Biochemist: The target is an RNA polymerase sigma factor from Saprospiraceae, and the binder is an antibody Fv. How does the starting design sit on it?

Target sequence: MKNKGRYQSLEEIIKACAENDRIGQEQLYRVYFTSMVAMCRNYMTNEEDILSVVNDGFLKVFVNLTKSPVLTNVEGWIRRIIYNTMIDFHRSLKSYKANISLVDTIFDSTVSQSPDEDTDYIFRLIDKLPDVTKTVFTKYAIEGYSHREISEYLNIRENTSKWHLLKLGKSFGNGLEFTI

Starting design: VH: QVQLVQSGAEVKKPGSSVKVSCKASGGSLLLDIVGWVRQAPGQGLEWVGSVVVYIGDTNYARKFQGRVTITADKSSNIAYMELTSLRFEDTAVYYCARHELRMPLKRFGRFSLYIDVWGQGTTVTVSS VL: QSALTQPPSASGSPGQSVTISCTGTYNDARYFDSVSWYQQHAGKVPKLMIFEDSKRPSGVPDRFSGSKSGNTASLTVSGLQAEDEADYYCSSGLTYSNYIVFGGGTKLTVL

Predicted starting complex, target first:
């Protein structure tokens, strides 16, 4: 084991990442972070969402490197993972917006129709939720965190996090689908 | 342990250009972010910009956009900062600096960006 | 004007504690993320004292401590010694830009 705390080639970093080594992971992140943020800016404007997508994407990169190390175009491969993470983020947000719109008649709400109105409408509905349920919904449905990650953040059990979303779906009287 | 060694002091006329070099010893900069910070006499620290050495991506403070070019030579382990159209107020000590960027271990965490290694500084004096 | 505001000076007597504040003036707190602190003696190169709000690099005495609450970070120097007389700068990275911003600096005088 070297005492330098830094690897000196991309090949060494990839091998280190395949062994789940934090030093190699941070070096890989350091090399590609800014370019992945720049890519996401072509499709997104919310800076916190961009950071969340890029960081979630890098976590997936590290998981995949422990399974099957990339042999050639590392940057392109990382870009595809980040891009797919961004697409998954948008699908999750669109799905929850649609479900909230379906329950508008239950809450007798009025919906604004400006270009940013879907985002504003969802946040207004979220603000009406009980505090814990609001946080679980926001973290899971909008920000793309797992129930395990949410349970650690809120210091609750994982099944309690899942239950908040199930209860929310029942309260709205329709098919909000949350994987358990 | 990495040390950053910069080129010597420069005296320049207004309107000219300066190119300061920064060579690493005791380790490679290939996989690092190298940046530049300046300090005018009696003034505070001011960030100029940075380069991600491996991919060549740059980021410059808005104040210097259009006048600064930061580069790195991967094979020689040397980073450069070139500042053009020099003015009297560009008189300063210019430090090269290795930037540390720490990834959060969880998606809720925040990244951390700071300077862990400083060069000795290069004095640039702009005078008639 | 800097996005990070520090008092221009601070002072204390040997053995006392001095706290230097660093307040984010950017209205969007999302950009006052992880704070670091640098010490610079006159005519010398800056030195990292605190990173990630409160962590000390190896070799920095534990009488230097950092904290952050809301939009304000603090560097506390306890057991003040003559060699602590220096300029102190707070710094933060701006998310998404790889920008580093510095506070205006605080000259610490040991009386």
């Amino acid at each position: 084991m070297k005492n330098k705390g830094r690897y000196q080639s991309l090949e060494e970093i990839i091998k280190a990442c395949a062994e789940n080594d934090r030093i190699g992971q941070e070096q890989l992140y350091r090399v590609y972070f800014t370019s992945m943020v720049a890519m996401c800016r072509n499709y997104m404007t919310n800076e916190e969402d961009i950071l969340s997508v890029v960081n979630d994407g890098f976590l997936k990169v590290f998981v995949n490197l422990t399974k099957s190390p990339v042999l050639t175009n590392v940057e392109g491969w990382i870009r595809r993972i980040i891009y797919n993470t961004m697409i998954d983020f948008h699908r999750s947000l669109k799905s929850y917006k649609a479900n909230i719109s379906l329950v508008d008649t239950i809450f007798d709400s009025t919906v604004s129709q400006s270009p940013d109105e879907d985002t504003d409408y969802i946040f207004r509905l979220i603000d009406k939720l009980p505090d814990v349920t609001k946080t679980v919904f926001t973290k899971y449905a909008i920000e793309g965190y797992s129930h395990r990650e949410i349970s650690e953040y809120l210091n609750i059990r994982e099944n309690t996090s899942k239950w908040h979303l199930l209860k929310l779906g029942k309260s709205f009287g329709n098919g909000l689908e949350f994987t358990i | 342990q990495v040390q950053l060694v910069q080129s010597g002091a420069e005296v320049k006329k207004p309107g000219s250009s300066v190119k300061v070099s920064c060579k690493a010893s005791g380790g490679s900069l290939l996989l690092d972010i190298v940046g530049w910070v300046r300090q005018a006499p009696g003034q505070g620290l001011e960030w100029v910009g940075s380069v991600v050495v491996y991919i060549g991506d740059t980021n410059y403070a808005r104040k210097f956009q259009g006048r600064v070019t930061i580069t790195a030579d991967k094979s020689s382990n040397i980073a450069y900062m070139e500042l053009t159209s020099l003015r009297f107020e560009d008189t300063a000590v210019y430090y090269c600096a290795r930037h540390e960027l720490r990834m959060p271990l969880k998606r809720f965490g925040r990244f951390s960006l700071y300077i862990d290694v400083w060069g000795q500084g290069t004095t640039v004096t702009v005078s008639s | 004007q800097s996005a990070l505001t520090q008092p221009p000076s601070a002072s204390g007597s040997p053995g006392q504690s001095v706290t230097i504040s660093c307040t984010g003036t950017y209205n969007d707190a999302r950009y006052f993320d992880s704070v670091s602190w640098y010490q610079q003696h006159a005519g010398k190169v800056p030195k990292l004292m605190i990173f990630e709000d409160s962590k000390r690099p190896s070799g920095v005495p534990d009488r230097f401590s950092g904290s952050k609450s809301g939009n304000t970070a603090s560097l506390t120097v306890s057991g003040l010694q003559a060699e602590d007389e220096a300029d102190y700068y707070c710094s933060s990275g701006l998310t998404y830009s790889n920008y580093i911003v510095f506070g205006g600096g605080t000259k610490l005088t040991v009386l």

Structural biologist: It lies across a mostly helical surface. H: and L: mark the heavy and light chains, each numbered sequentially, and unprefixed residues are the target's. H:D32, H:E100 and H:D116 form salt bridges with R6, and the first two also reach R30. H:L31, H:V52 and H:Y54 gather around V31. CDR-H3 stretches over Y29 and F33 to D56, while CDR-L3 meets T34, E47 and L51. Every structure and change in binding we discuss is a prediction, not a measurement.

Biochemist: What does H:R98E do, at the base of CDR-H3?

Structural biologist: It ranks far worse than the parent, meaning the best design so far, which is still the starting one. H:R98 packs against R6 despite their like charges, so glutamate looks a natural partner. Yet the mutant has no reliable predicted pose. Possibly another acid is unwelcome where several already converge on R6.

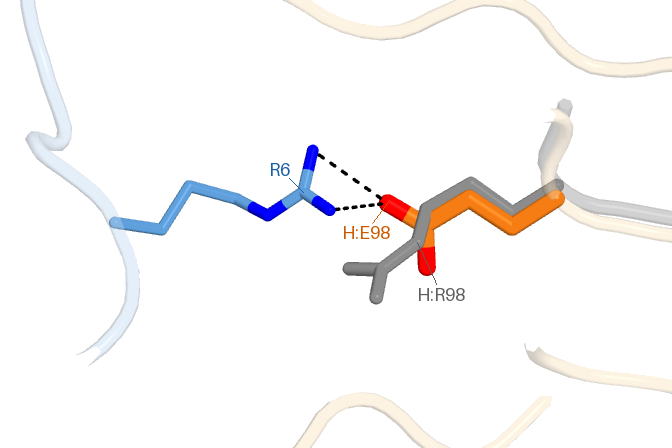
H:R98E beside R6, with the old side chain in gray, the new one in orange and target residues in blue. Throughout, dashed lines are the polar contacts of just the one model drawn; the description keeps to bonds found in a majority of the models.

Biochemist: And H:R98G, which removes the side chain?

Structural biologist: That is expected to reduce affinity sharply, and again no convincing complex emerges. Glycine removes the like charge without adding an acid, so excess negative charge cannot be a general explanation. The arginine's packing may matter in itself.

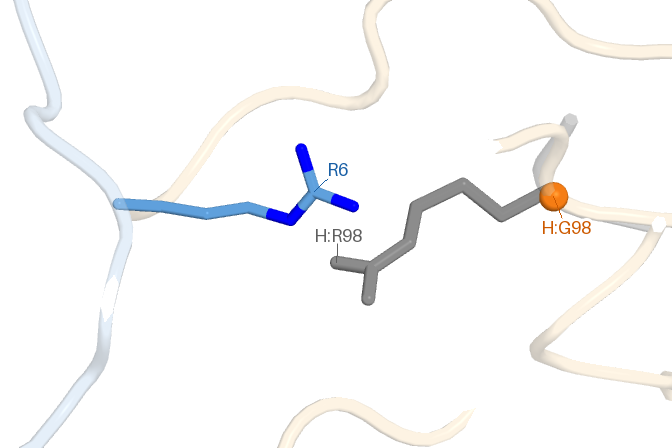
H:R98G near R6, with mutant and parent superimposed.

Biochemist: How about H:R98H?

Structural biologist: It is far inferior by the score, with an uncertain pose. Histidine is shorter and mostly neutral. Since all three replacements fail, I infer that arginine's length or charge helps organize this region, though the contacts don't show how. H:R98 stays.

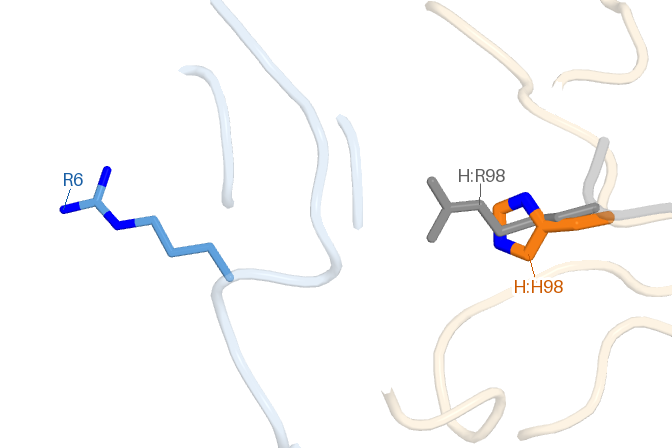
H:R98H next to R6.

Biochemist: What about H:R107H, farther along the loop?

Structural biologist: The mutant ranks much lower. H:R107 lies against D56 and forms a salt bridge with it, whereas the histidine version cannot be placed with confidence. A short, largely uncharged ring is probably a poor partner for that carboxylate.

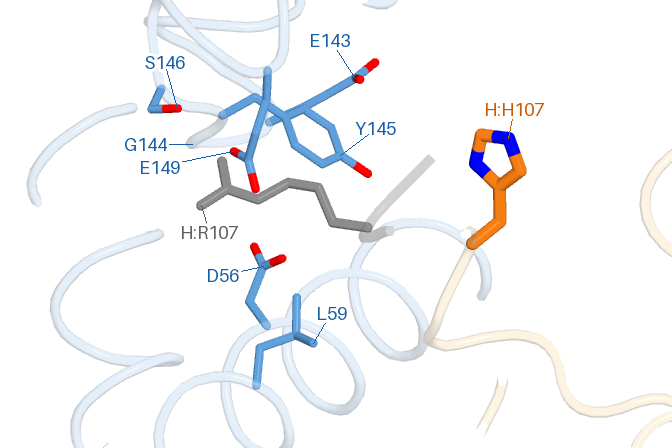
H:R107H with D56, L59 and Y145 among the surrounding residues, mutant and parent superimposed.

Biochemist: Take H:S28T in CDR-H1 together with H:R102K and H:L105G in CDR-H3.

Structural biologist: That combination is expected to enhance affinity, and it becomes the parent. Threonine, with its extra methyl, packs on Q8, which serine only grazed. H:K102 keeps the salt bridge to E26 but not arginine's packing. H:L105 merely brushed R22 and L59, and glycine retains just the brush with R22. Nearby, H:M103 moves from F58 and L59 toward Q25 and E26. Glycine may let the loop settle differently, but no single substitution can take the credit.

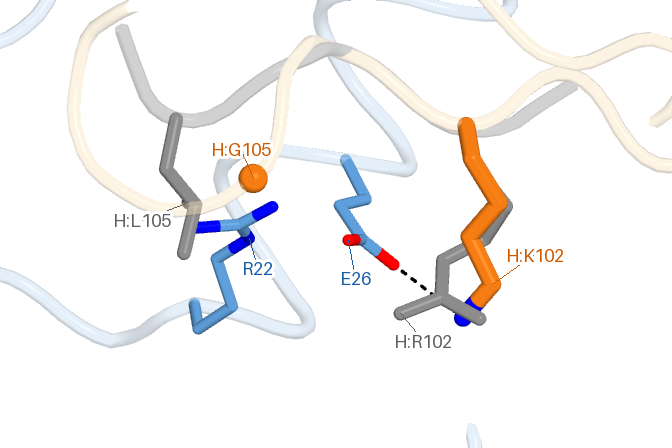
H:R102K and H:L105G with R22 and E26.

Biochemist: In CDR-L3, what happens with L:Y96L and L:N98P?

Structural biologist: The pair ranks better, and both are carried forward. The parent's tyrosine rests on R41 and E47, while leucine contacts E47, I50 and L51, a more hydrophobic setting that plausibly suits it. Proline gives up asparagine's hydrogen bond to T34 but still packs there. Elsewhere, H:D57 gains a hydrogen bond to T34, the H:G109 backbone gains one to N55, and H:K102 loses its bridge to E26. Either substitution, or both, could be responsible.

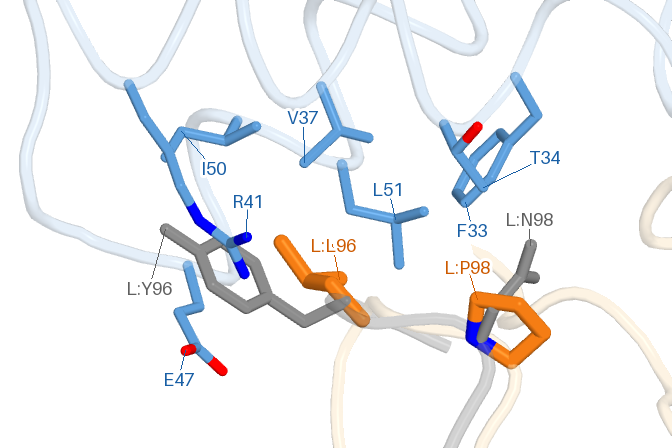
L:Y96L and L:N98P among T34, R41, E47, I50 and L51.

Biochemist: Suppose we combine H:G27I, H:R107L and L:L96F.

Structural biologist: Predicted affinity falls a long way. The pose shifts, and none of the new side chains holds a steady contact. H:G27 had none to lose, but the D56 salt bridge and the packing of L:L96 both go, as do H:M103's contacts with Q25 and E26 and H:G109's bond to N55. Leucine cannot pair with an acid, which echoes H:R107H, although the other substitutions may contribute.

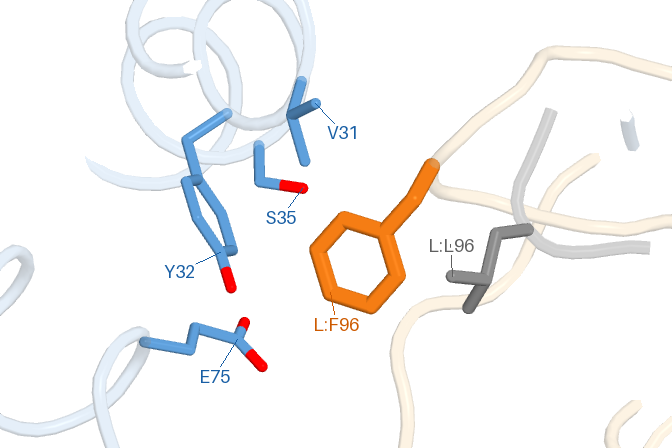
L:L96F with V31, Y32, S35 and E75, parent and mutant superimposed.

Biochemist: How does H:T28D with H:L101Y fare?

Structural biologist: It ranks far below the parent and yields no trustworthy pose. H:T28 packs on Q8, and H:L101 on Y29. Aspartate trades a methyl-bearing side chain for a charge, and tyrosine may be too bulky for the leucine's place, but I cannot separate those effects.

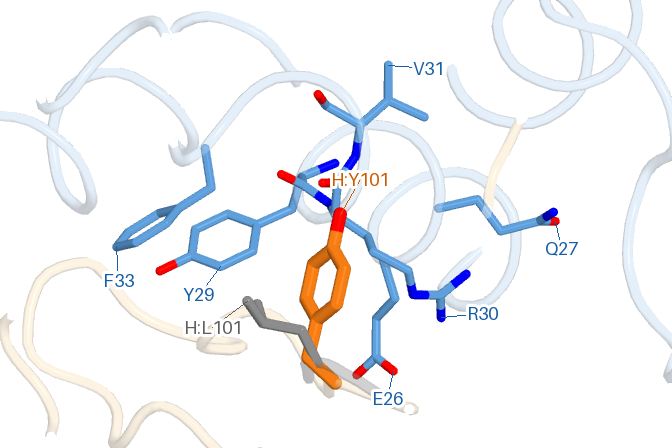
H:L101Y amid Y29, R30, V31 and F33, with mutant and parent superimposed.

Biochemist: And H:D116I alone?

Structural biologist: By the score, it is greatly inferior. Aspartate forms a salt bridge with R6; isoleucine finds no lasting contact, and the antibody adopts a different pose. This suggests that the acid helps fix the binding orientation, even with other acids around R6.

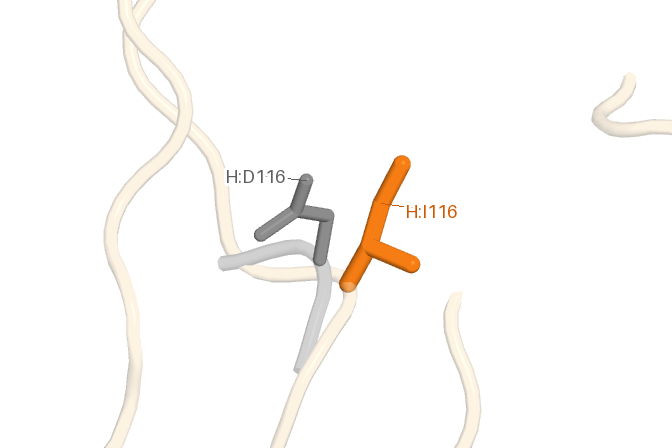
H:D116I with parent and mutant superimposed, and no target residue near enough to draw.

Biochemist: What if it is H:D116Y, accompanied by H:P104N?

Structural biologist: A large reduction in affinity is expected. The antibody again sits differently, and neither new residue engages the target consistently. The R6 bridge is lost along with proline's packing on N55. Removing the acid could be enough, given H:D116I, so this says little about asparagine itself.

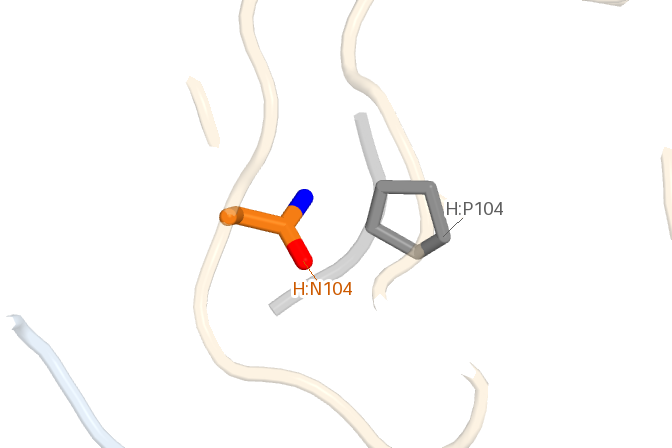
H:P104N with parent and mutant superimposed, and no target residue within drawing range.

Biochemist: Consider H:T28Y, H:Y54L and H:G109P, one in each heavy-chain CDR.

Structural biologist: Together they rank much worse. H:Y28 still packs on Q8, and H:L54 still meets L10 and V31. Proline, however, only skims N55, where glycine made a backbone hydrogen bond. H:D57 also loses its bond to T34, while H:P104 gains packing on Y29 and L:Y31 a hydrogen bond to E47. Proline lacks an amide hydrogen and restricts the backbone, making it a suspect, but these mixed changes don't fully explain so large a drop.

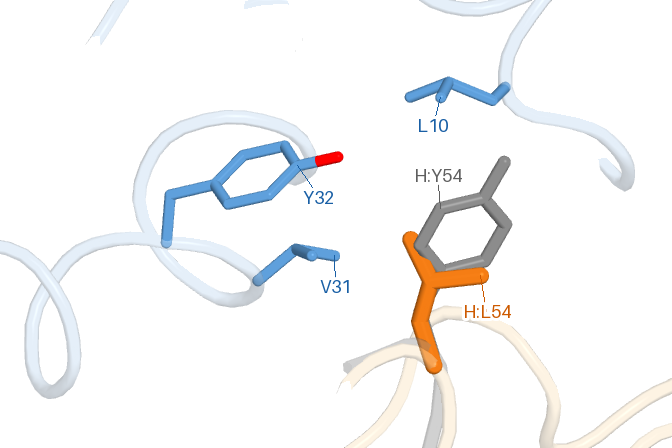
H:Y54L against L10, V31 and Y32, with parent and mutant superimposed.

Biochemist: What does H:D32S do in CDR-H1?

Structural biologist: It is expected to reduce affinity substantially. H:D32 bridges both R6 and R30, and with serine the prediction settles on no dependable pose. A small neutral hydroxyl presumably cannot replace a carboxylate shared between two arginines.

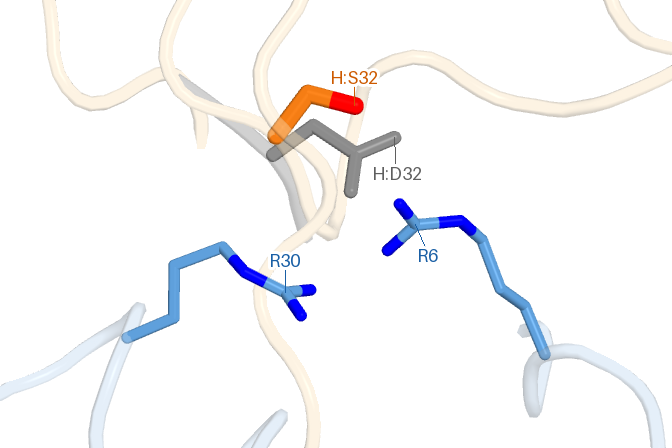
H:D32S by R6 and R30, with mutant and parent superimposed.

Biochemist: Back in CDR-H3, what about H:F111P?

Structural biologist: This mutant is superior by the score and becomes the parent. Phenylalanine packs on F33, whereas the smaller proline nestles against Y29, F33 and L51. L:L96 now reaches F33 too, and H:M103 gains a backbone hydrogen bond to E26. The costs are H:D57's bond to T34, H:P104's packing on N55 and L:L96's contact with I50. My inference is that the compact ring shapes the loop and lets both chains close in on the hydrophobic patch.

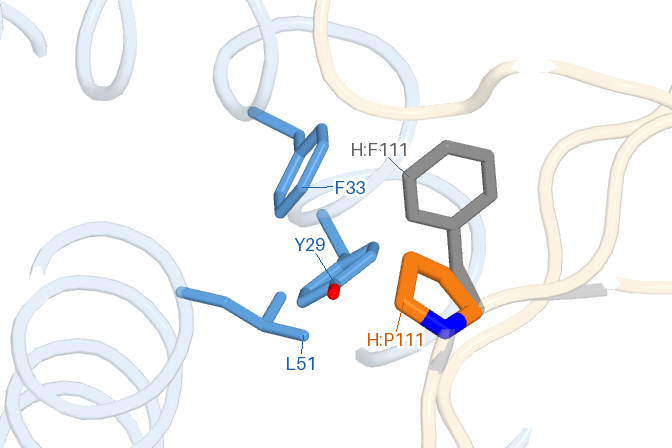
H:F111P with Y29, F33 and L51.

Biochemist: How do H:G27R, H:L31G and H:R107K behave together?

Structural biologist: They rank far lower. In the parent, H:L31 packs on Q8, S9, I13 and V31, and H:R107 bridges D56 while resting on L59. The mutant docks differently: the previously idle position H:27 pairs its arginine with E47, the H:G31 backbone bonds to R41 and E47, and H:K107 makes a backbone hydrogen bond with E149. Losing the leucine may remove an anchor that these polar contacts cannot replace, but its role isn't isolated.

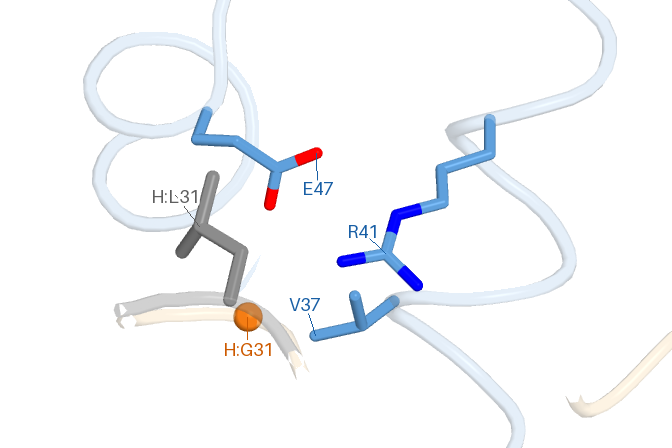
H:L31G with V37, R41 and E47, parent and mutant superimposed.

Biochemist: And H:L31Q, H:P111D and L:L96I?

Structural biologist: That set is far inferior by the score, and its pose is unresolved. It puts a polar amide where H:L31 meets I13 and V31, and a charge where H:P111 meets Y29, F33 and L51. It also changes the branching of L:L96, which packs on F33, V37, E47 and L51. Polar groups on hydrophobic patches are a plausible cause, though any of the three could matter.

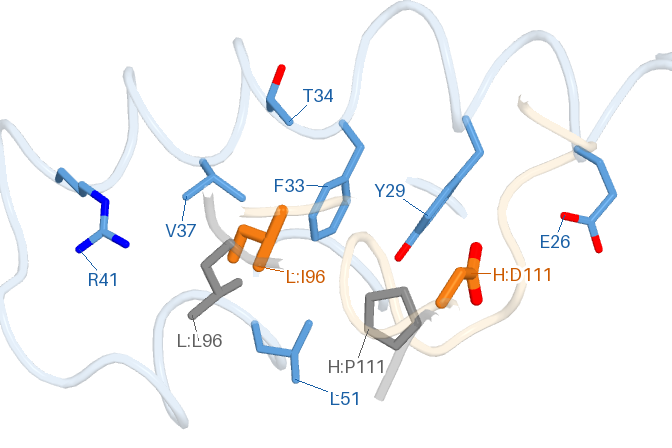
L:L96I and H:P111D around Y29, F33, V37 and L51, with mutant and parent superimposed.

Biochemist: What comes of H:K102R with H:R110K in CDR-H3?

Structural biologist: It ranks about level with the parent, which is retained. Arginine restores the salt bridge to E26, where lysine only lightly touched E26 and Y29. Meanwhile H:K110 keeps the packing on L51 but drops arginine's bridge to E48, and L:L96 loses F33. The gains and losses may simply cancel.

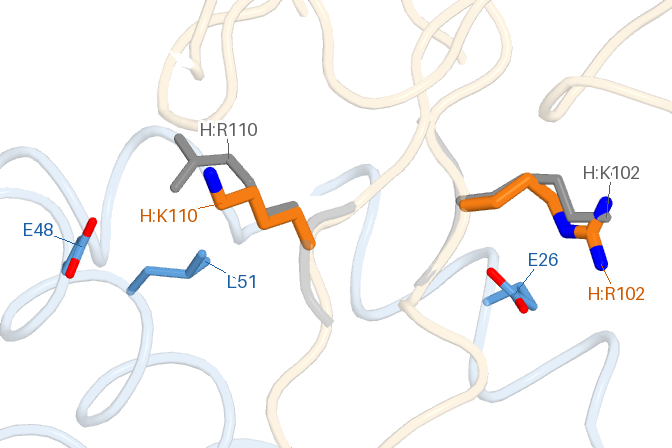
H:R110K and H:K102R with E26, E48 and L51.

Biochemist: Which design comes out best overall?

Structural biologist: The one carrying H:S28T, H:R102K, H:L105G, H:F111P, L:Y96L and L:N98P. It ranks far higher than the start, and its interface is predicted with confidence.

Final design: VH: QVQLVQSGAEVKKPGSSVKVSCKASGGTLLLDIVGWVRQAPGQGLEWVGSVVVYIGDTNYARKFQGRVTITADKSSNIAYMELTSLRFEDTAVYYCARHELKMPGKRFGRPSLYIDVWGQGTTVTVSS VL: QSALTQPPSASGSPGQSVTISCTGTYNDARYFDSVSWYQQHAGKVPKLMIFEDSKRPSGVPDRFSGSKSGNTASLTVSGLQAEDEADYYCSSGLTLSPYIVFGGGTKLTVL

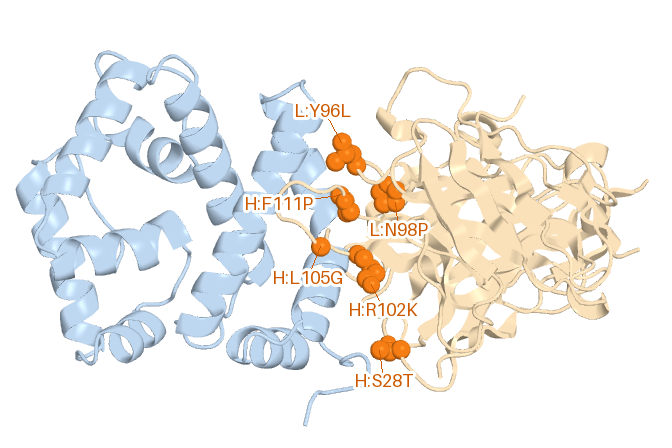
The whole final complex, with the target in pale blue, the binder in pale orange and side chains that differ from the start as orange spheres.

Biochemist: So what does this target want from a binder?

Structural biologist: The predictions favor acids facing R6 and R30, at H:D32, H:E100 and H:D116, with H:R98 kept alongside despite its charge. They favor arginine at H:107 for D56, and the best design also pairs H:R110 with E48 and L:R30 with E47.

Between the charged sites, they favor well-fitted nonpolar side chains: H:L31, H:V52 and H:Y54 around V31, and H:L101, H:M103, H:P111 and L:L96 along the surface formed by Y29, F33 and L51. Larger is not necessarily better, since proline outranks phenylalanine at H:111.

They argue against replacing H:R98 or H:R107, or removing the acid at H:32 or H:116. More tentatively, because those substitutions came in groups, avoid proline at H:109, glycine or glutamine at H:31, and a charge at H:111.